User: My target is a toxin from Chlorobiaceae, possibly a single domain of it, and my binder is a nanobody.

Target sequence: MPKIIIRPLVVEDLAEIWSYIAEDSSNRADSFVDFIDGKFHELAQSPRIGRSRNELLPGLCSFPVGRYIIFYLIIPDGIEVVRVLHASRDIDDQLNPQQ

Starting nanobody: EVQLVESGGGVVQPGGSLRLSCAASGFTFSIYPMSWVRQAPGKGPEWVSSISGSGDSIYYADSVKGRFTISRDNSKNTLYLQMNSLRPEDTALYYCARERPVPPGKITKSSQGTLVTVSS

Folding the sequences together gives this model.
């Protein structure tokens, strides 16, 4: 089974996504979080389907899901999910937490 | 396909111990809070215990505090319930449940359950 490692900030990212969508519908928010989790598994099985984002961080890949982007690293036997961010956010600021 | 498969149920004498396991697959186990729920014959579901995705936050029903211990191993995608000092009133169908990541408390998937019978 491919490995999926989740960085702690990803859980916070998912909570923010859930909260935003839940203003309209909590059922849709629940479904979308599950949909994102399904994409983690798709990426873990085929890690190279994402776009290389070395300009942001060495080895970083991205994969869009709706208006959000999954940022991840390829690791032996899977992926490490780094962040899940809205496409409109300042990605450099979000990937550099010391700021 | 999301699956939760529990094991470890059986018949035990009062004061005995059992350990339930719940193997998870088809989702990223570490982001989902998990819970144990039981249903005694002829009664509605009763929440037993919950644990956060990371394992850092743990909660118990008053009826089981000090006797039951919930834990998880995110490297094995497995949830556990150690049940000690069992009483006849603990007799129930026990099932594990996946909760939504935020806010916790809403069950999104449940196992079929394993029967625990506490009798002499």
């Amino acid at each position: 089974m491919p490995k999926i490692i989740i960085r702690p900030l990803v859980v916070e990212d998912l909570a923010e996504i859930w909260s935003y969508i839940a203003e309209d519908s909590s059922n849709r928010a629940d479904s979308f979080v599950d949909f994102i989790d399904g994409k983690f598994h798709e990426l873990a099985q085929s890690p190279r389907i994402g776009r290389s984002r070395n300009e942001l961080l060495p080895g970083l890949c991205s994969f869009p899901v709706g208006r959000y982007i999954i940022f991840y690293l390829i690791i032996p036997d899977g992926i490490e999910v780094v962040r899940v961010l809205h496409a409109s956010r300042d990605i450099d600021d979000q990937l550099n937490p010391q700021q | 396909e999301v699956q939760l498969v529990e094991s470890g149920g059986g018949v035990v004498q009062p004061g005995g111990s059992l350990r339930l396991s719940c193997a998870a697959s088809g989702f990223t186990f570490s982001i989902y809070p998990m819970s144990w729920v039981r249903q005694a014959p002829g009664k509605g579901p009763e929440w037993v215990s919950s644990i956060s995705g990371s394992g850092d936050s743990i909660y118990y029903a008053d009826s089981v505090k000090g006797r039951f211990t919930i834990s998880r191993d995110n490297s094995k995608n497995t949830l556990y319930l150690q049940m000690n000092s069992l009483r006849p009133e603990d007799t129930a169908l026990y099932y594990c449940a996946r909760e939504r990541p935020v806010p916790p408390g809403k069950i999104t998937k449940s196992s079929q359950g394993t029967l625990v019978t506490v009798s002499s």

What is the site like?

Expert: It is mostly helical. The target offers hydrophobic side chains such as Leu14, Ala15, Trp18 and Val33, the acidic Asp30, Asp34 and Asp37, and Ile6 on a strand. All structures and binding effects here come from computation, not measurement. Numbering is sequential along each chain and follows no antibody scheme.

In the starting nanobody, our first reference, Thr28 and Ile31 rest against target Ile6, while Thr28 and Tyr32 hydrogen-bond to target Asp37 and Asp34, respectively. Salt bridges join binder Arg98 to target Asp34, and binder Arg100 and Lys106 to target Asp30. Binder Arg100 and Pro103 lie against target Trp18, and binder Pro101 and Val102 meet target Val33 and Ala15, respectively.

User: What do p.Ser30Gly and p.Val102Ile do to the nanobody?

Expert: Together they are predicted to impair binding severely. In the reference, binder Ser30 grazes target Ile6, while Val102 touches target Ala15 and makes a backbone hydrogen bond to target Trp18. The variant cannot be placed reliably, so its contacts are unknown, and the reference stays.

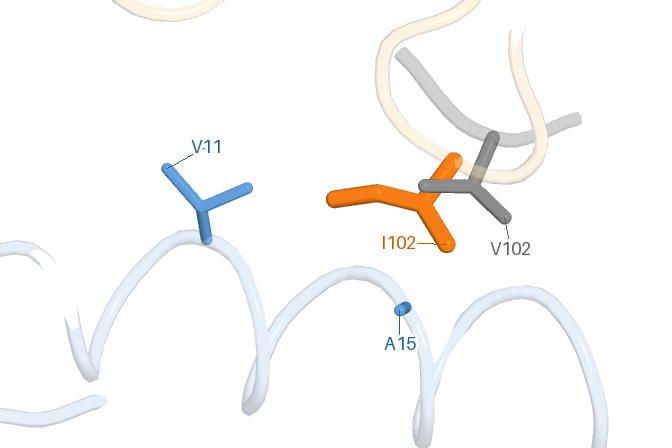
The p.Val102Ile mutation, with the old side chain gray, the new one orange, and target Val11 and Ala15 blue. Each close-up shows one of several predicted models, with close polar atoms joined by dashes; the text goes by what most predictions agree on, which may be fewer bonds.

User: And p.Val102Ile alone?

Expert: It is predicted to bind far worse, so this mutation is damaging by itself and is dropped. No dependable pose shows what becomes of the contacts with target Ala15 and Trp18. Isoleucine keeps valine's branch near the backbone and adds a carbon, a shape that may fit poorly here.

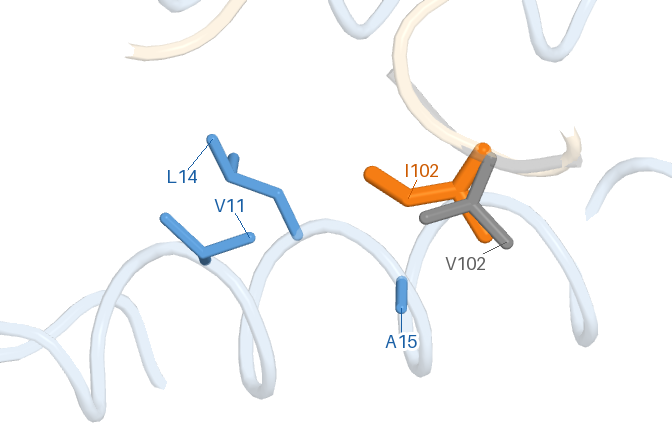
The p.Val102Ile mutation beside target Val11, Leu14 and Ala15.

User: What if p.Val102Ile comes with p.Arg98Lys?

Expert: That variant is inferior by the score, and the reference stands. Lysine keeps the charge with which binder Arg98 pairs with target Asp34, but the pose is too uncertain to tell whether the bridge survives. The contacts do not explain why the loss is smaller than with isoleucine alone.

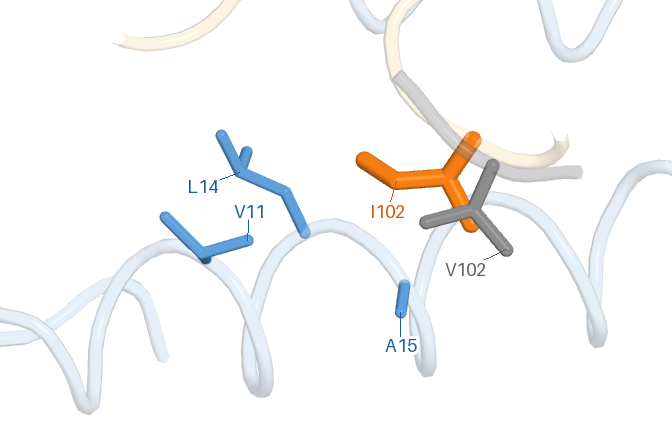
Target Val11, Leu14 and Ala15 around p.Val102Ile.

User: How about p.Phe27Asn with p.Lys106His?

Expert: The pair is predicted to weaken binding greatly and is not kept. Binder Phe27 only brushes target Asp37 and His41, whereas Lys106 bridges to target Asp30. A mostly neutral histidine would probably lose that attraction, and asparagine may support the binder's loop less well than phenylalanine. With no trustworthy pose, neither can be singled out.

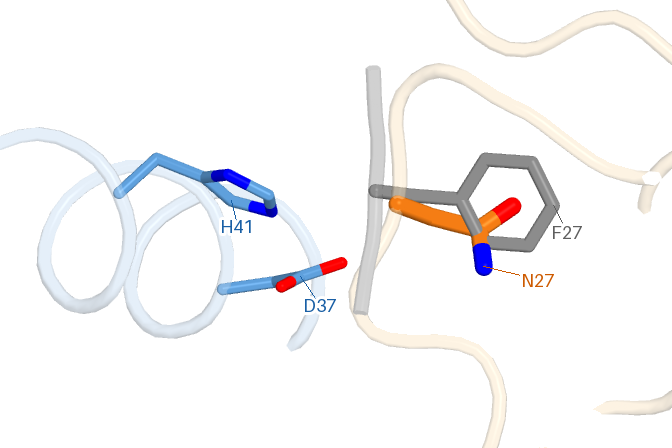
The p.Phe27Asn mutation near target Asp37 and His41.

User: What does p.Arg98Asn do?

Expert: It is predicted to bind much worse, leaving the reference unchanged. The variant has no clear placement on the target. Asparagine is short and neutral, so losing arginine's salt bridge to target Asp34 is a plausible cause.

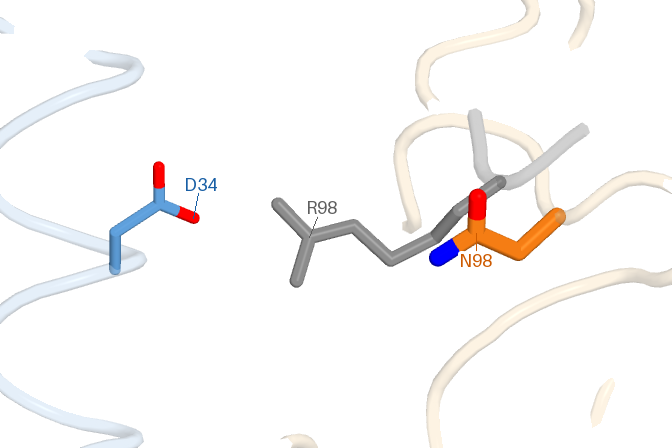
The p.Arg98Asn mutation with target Asp34.

User: What about p.Val102Phe plus p.Pro103Tyr?

Expert: This variant is predicted to bind better and becomes the reference. Where valine meets target Ala15 and Trp18, binder Phe102 spreads across Leu14, Ala15, Trp18 and Val33, though without the backbone hydrogen bond. Binder Tyr103 lies against target Trp18, as proline does.

Elsewhere, binder Arg100 and Pro101 now press against target Asp30, while Ile31 leaves target Ile6 and Lys106 loses its salt bridge. Fuller coverage of the hydrophobic patch may explain the gain, but the mutations share the credit.

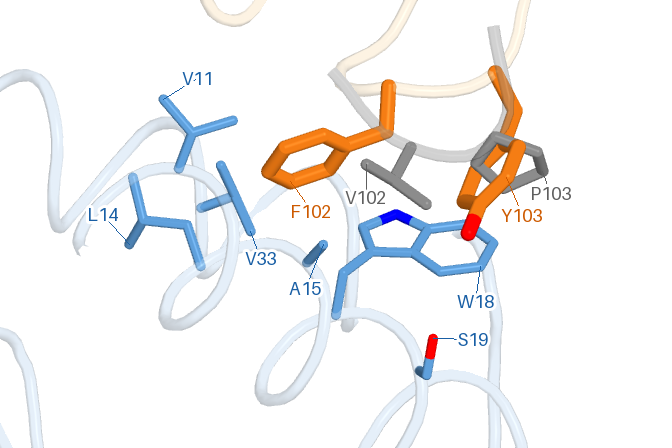
The p.Val102Phe and p.Pro103Tyr mutations with target Leu14, Ala15, Trp18 and Val33.

User: From there, what comes of p.Tyr32Glu and p.Lys106Tyr?

Expert: They are predicted to impair binding sharply, and neither is carried forward. Binder Tyr32 hydrogen-bonds to target Asp34, and Lys106 now only skims target Asp30 and Asn27. The variant's pose is unreliable, but adding a negative charge and removing a positive one probably suits this acidic surface badly.

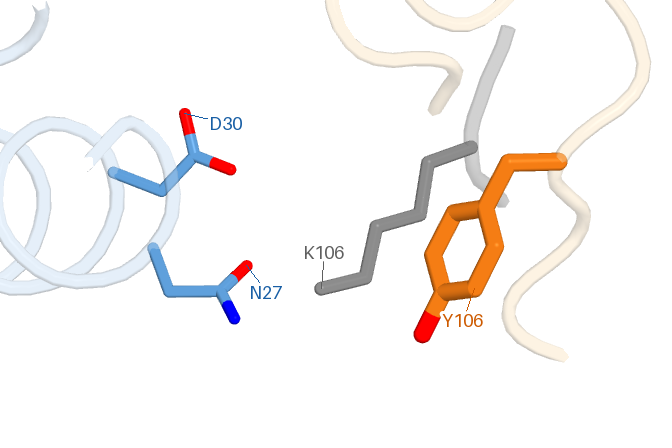
The p.Lys106Tyr mutation, laid onto the earlier design's pose, near target Asn27 and Asp30.

User: And p.Pro101Tyr?

Expert: It is far inferior by the score and is set aside. Binder Pro101 sits against target Asp30 and Val33, and no convincing pose emerges with tyrosine. Proline's compact ring may both fit this spot and hold the loop in shape.

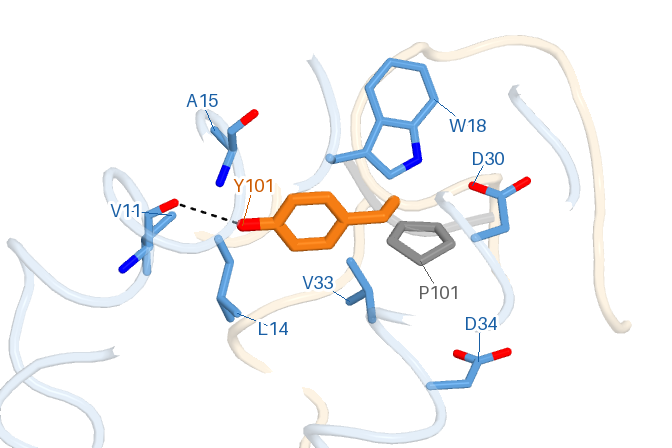
The p.Pro101Tyr mutation among target residues including Trp18, Asp30, Val33 and Asp34.

User: What happens with p.Phe102Val and p.Ile107Tyr?

Expert: The combination is predicted to weaken binding, so Phe102 and Ile107 stay. Binder Val102 still meets target Ala15 and Trp18 but falls short of Leu14 and Val33. Binder Ile31 regains target Ile6, and Pro101 loses target Asp30. Position 107 has no lasting target contact either way, so the smaller side chain at 102 is the likelier cause, though it is not isolated.

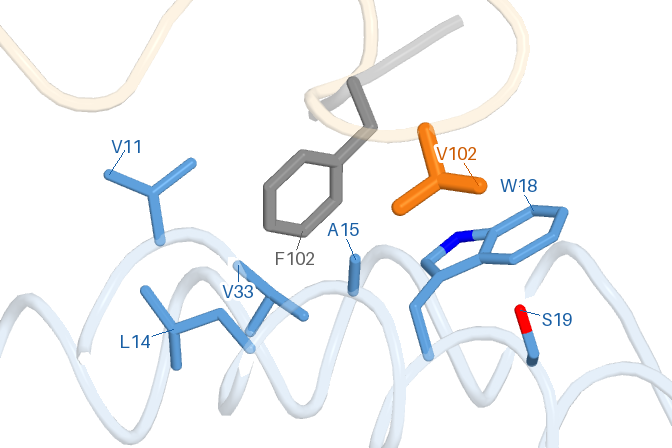
The p.Phe102Val mutation facing target Leu14, Ala15, Trp18 and Val33.

User: How does p.Phe27Leu fare alongside p.Pro101Tyr?

Expert: That variant is predicted to bind far worse and is discarded. Binder Phe27 lightly touches target Asp37 and His41, and Pro101 meets target Asp30 and Val33, but their replacements cannot be located with confidence. Tyrosine at 101 already does similar harm alone, so this says little about leucine.

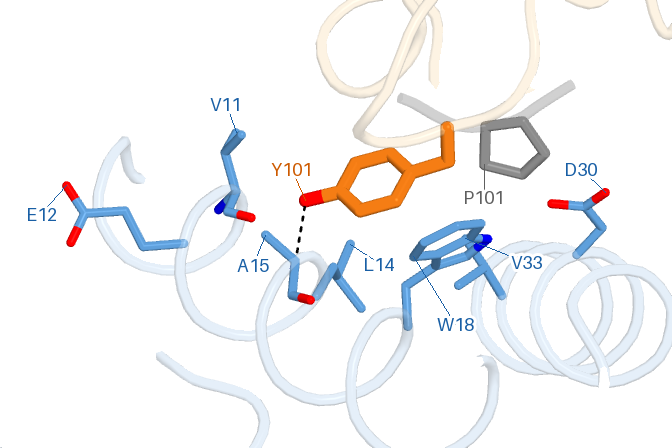
The p.Pro101Tyr mutation with target residues including Leu14, Trp18, Asp30 and Val33.

User: What about p.Ser30Gly with p.Arg98Lys?

Expert: These mutations are predicted to improve binding, and both enter the reference. Binder position 30 makes no stable target contact before or after. Arg98 has none by this stage either, and Lys98 merely grazes target Asp34, so the contacts do not explain the gain. Each appears earlier in a losing variant with p.Val102Ile, which shows why a mutation cannot be judged from one pairing.

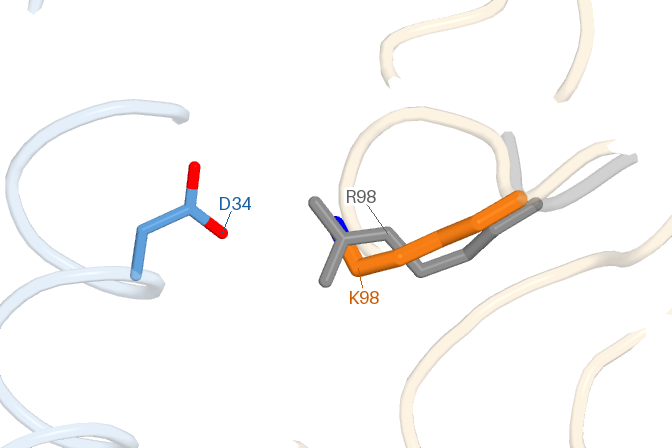
The p.Arg98Lys mutation next to target Asp34.

User: What does p.Gly26Tyr do?

Expert: It is predicted to leave binding about the same, so glycine stays. Binder Gly26 brushes target His41, whereas tyrosine rests on target Met1. A contact with a potentially mobile chain end may be worth little.

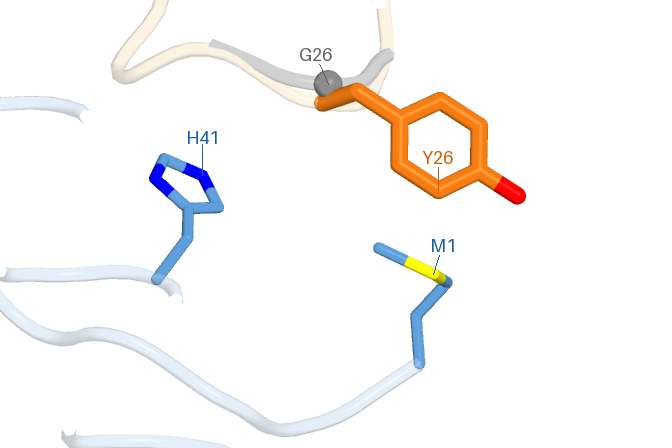
The p.Gly26Tyr mutation with target Met1 and His41.

User: And p.Phe102Met?

Expert: Methionine is predicted to strengthen binding, making this the new reference. Binder Met102 keeps phenylalanine's contacts with target Leu14, Ala15, Trp18 and Val33 and also reaches Val11. Binder Ile31 gains contact with target Asp37, and Pro101 with target Asp34. A flexible, unbranched side chain probably follows the hydrophobic surface more closely than a rigid ring.

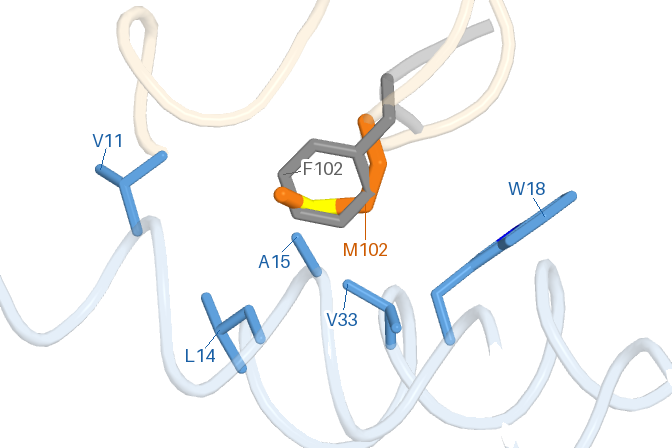
The p.Phe102Met mutation amid target Val11, Leu14, Ala15, Trp18 and Val33.

User: What is the effect of p.Arg100Gln with p.Met102Trp?

Expert: The variant is far inferior by the score and is not adopted. Binder Gln100 keeps arginine's contact with target Asp30 and adds hydrogen bonds to that residue's backbone and to target Asp34. Binder Trp102 covers methionine's patch except for target Val11.

Elsewhere, binder Tyr103 gains target Ser26 and Lys106 bridges to target Asp30 again. However, binder Tyr32 loses its hydrogen bond to target Asp37, and Pro101 comes away from target Asp30 and Val33. Bulky tryptophan may displace the loop, or the lost charge may matter. The new polar contacts evidently do not compensate.

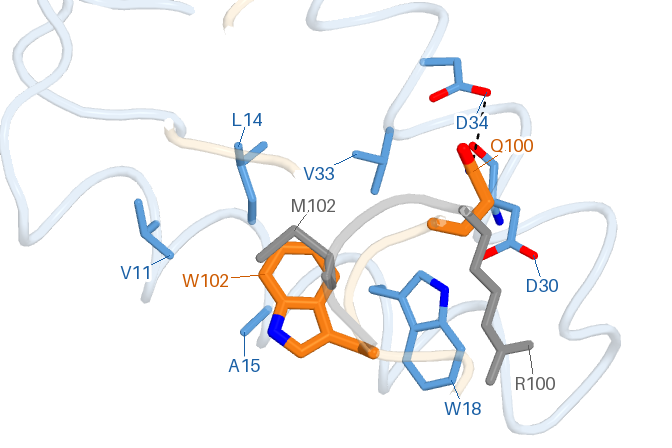
The p.Met102Trp and p.Arg100Gln mutations with target residues including Val11, Trp18, Asp30 and Asp34.

User: How about p.Pro101Asn and p.Lys106Arg?

Expert: They are predicted to weaken binding drastically, so the reference holds. Binder Pro101 nestles against target Asp30, Val33 and Asp34, while Lys106 hardly reaches target Asn27 and Asp30. The variant has no credible pose. Since arginine preserves the charge, losing proline is the more likely cause, though unproven.

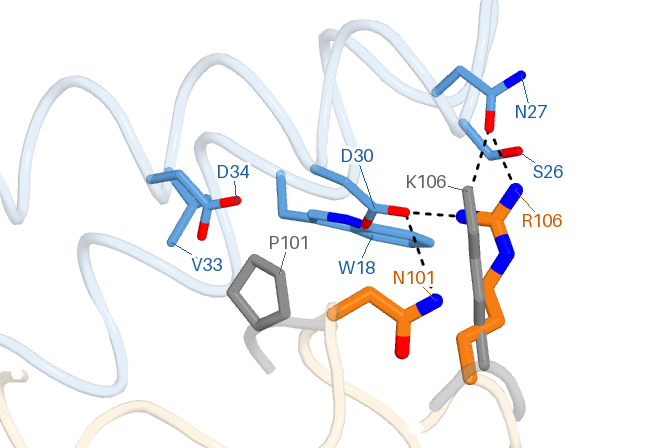
The p.Pro101Asn and p.Lys106Arg mutations near target Asn27, Asp30, Val33 and Asp34.

User: What does p.Tyr103Phe do?

Expert: It is predicted to bind about equally well, and tyrosine is retained. Both rings lie against target Trp18, and phenylalanine also touches target Ala15. This suggests that the hydroxyl contributes little.

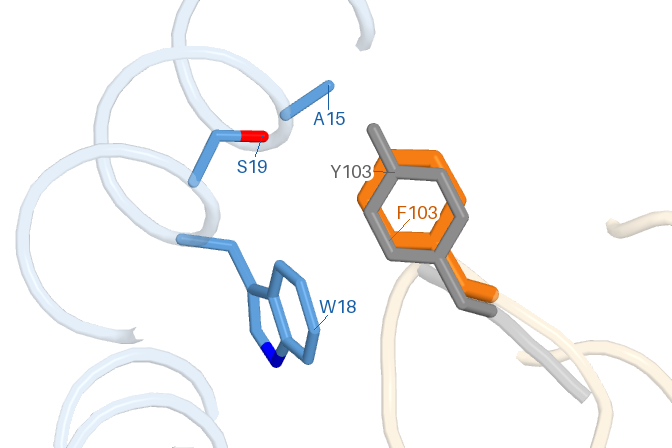
The p.Tyr103Phe mutation beside target Ala15, Trp18 and Ser19.

User: And p.Ile31Thr with p.Met102Val?

Expert: This pair is predicted to impair binding heavily and is rejected. Binder Ile31 leans on target Leu14 and Asp37, and Met102 spans the target's hydrophobic patch. The variant's placement is uncertain, but both replacements are smaller and probably give up nonpolar contact.

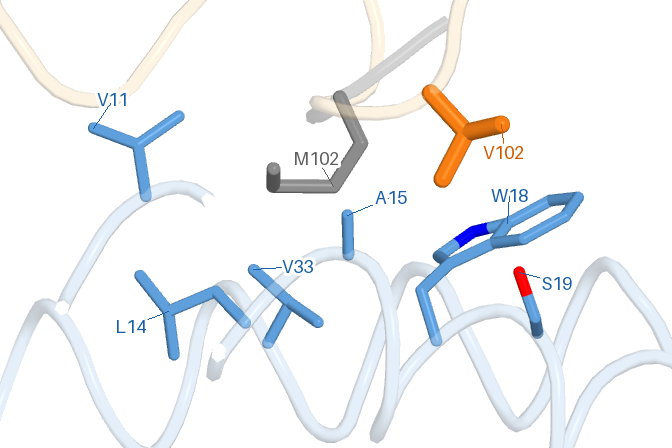
The p.Met102Val mutation with target Val11, Leu14, Ala15, Trp18 and Val33.

User: Which design is best overall?

Expert: The reference carrying p.Ser30Gly, p.Arg98Lys, p.Val102Met and p.Pro103Tyr. It is predicted to bind far better than the start, and its interface is modelled with confidence.

Final sequence: EVQLVESGGGVVQPGGSLRLSCAASGFTFGIYPMSWVRQAPGKGPEWVSSISGSGDSIYYADSVKGRFTISRDNSKNTLYLQMNSLRPEDTALYYCAKERPMYPGKITKSSQGTLVTVSS

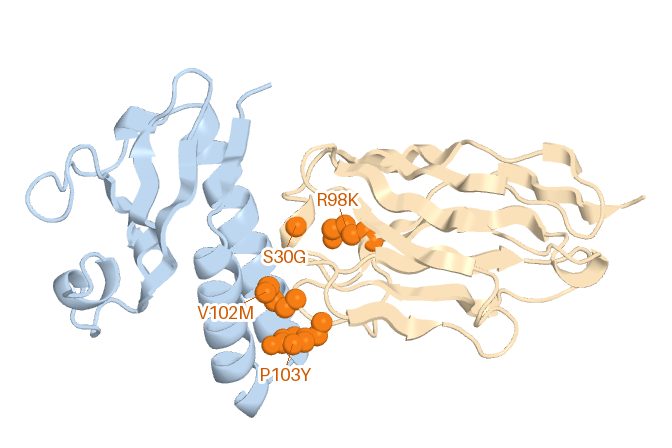
The whole final complex, with the target pale blue, the binder pale orange, and side chains that differ from the start as orange spheres.

User: So what does this target want from a binder?

Expert: The predictions favor a long, flexible hydrophobic side chain at binder position 102, covering target Val11, Leu14, Ala15, Trp18 and Val33. Methionine does best, followed by phenylalanine. Beside it, they favor proline at 101 against target Asp30, Val33 and Asp34, and accept either tyrosine or phenylalanine at 103 against target Trp18.

Along the acidic stretch, the favored design keeps hydrogen bonds from binder Thr28 to target Asp37 and from binder Tyr32 to target Asp34 and Asp37. Binder Thr28 also rests on target Ile6, Ile31 on target Leu14 and Asp37, and Arg100 on target Asp30, while binder position 98 stays positive.

The predictions disfavor isoleucine at 102, replacing Pro101, and asparagine at 98. On the less certain evidence of paired mutations, they also argue against valine or tryptophan at 102, and against adding negative charge or removing positive charge near the target's aspartates.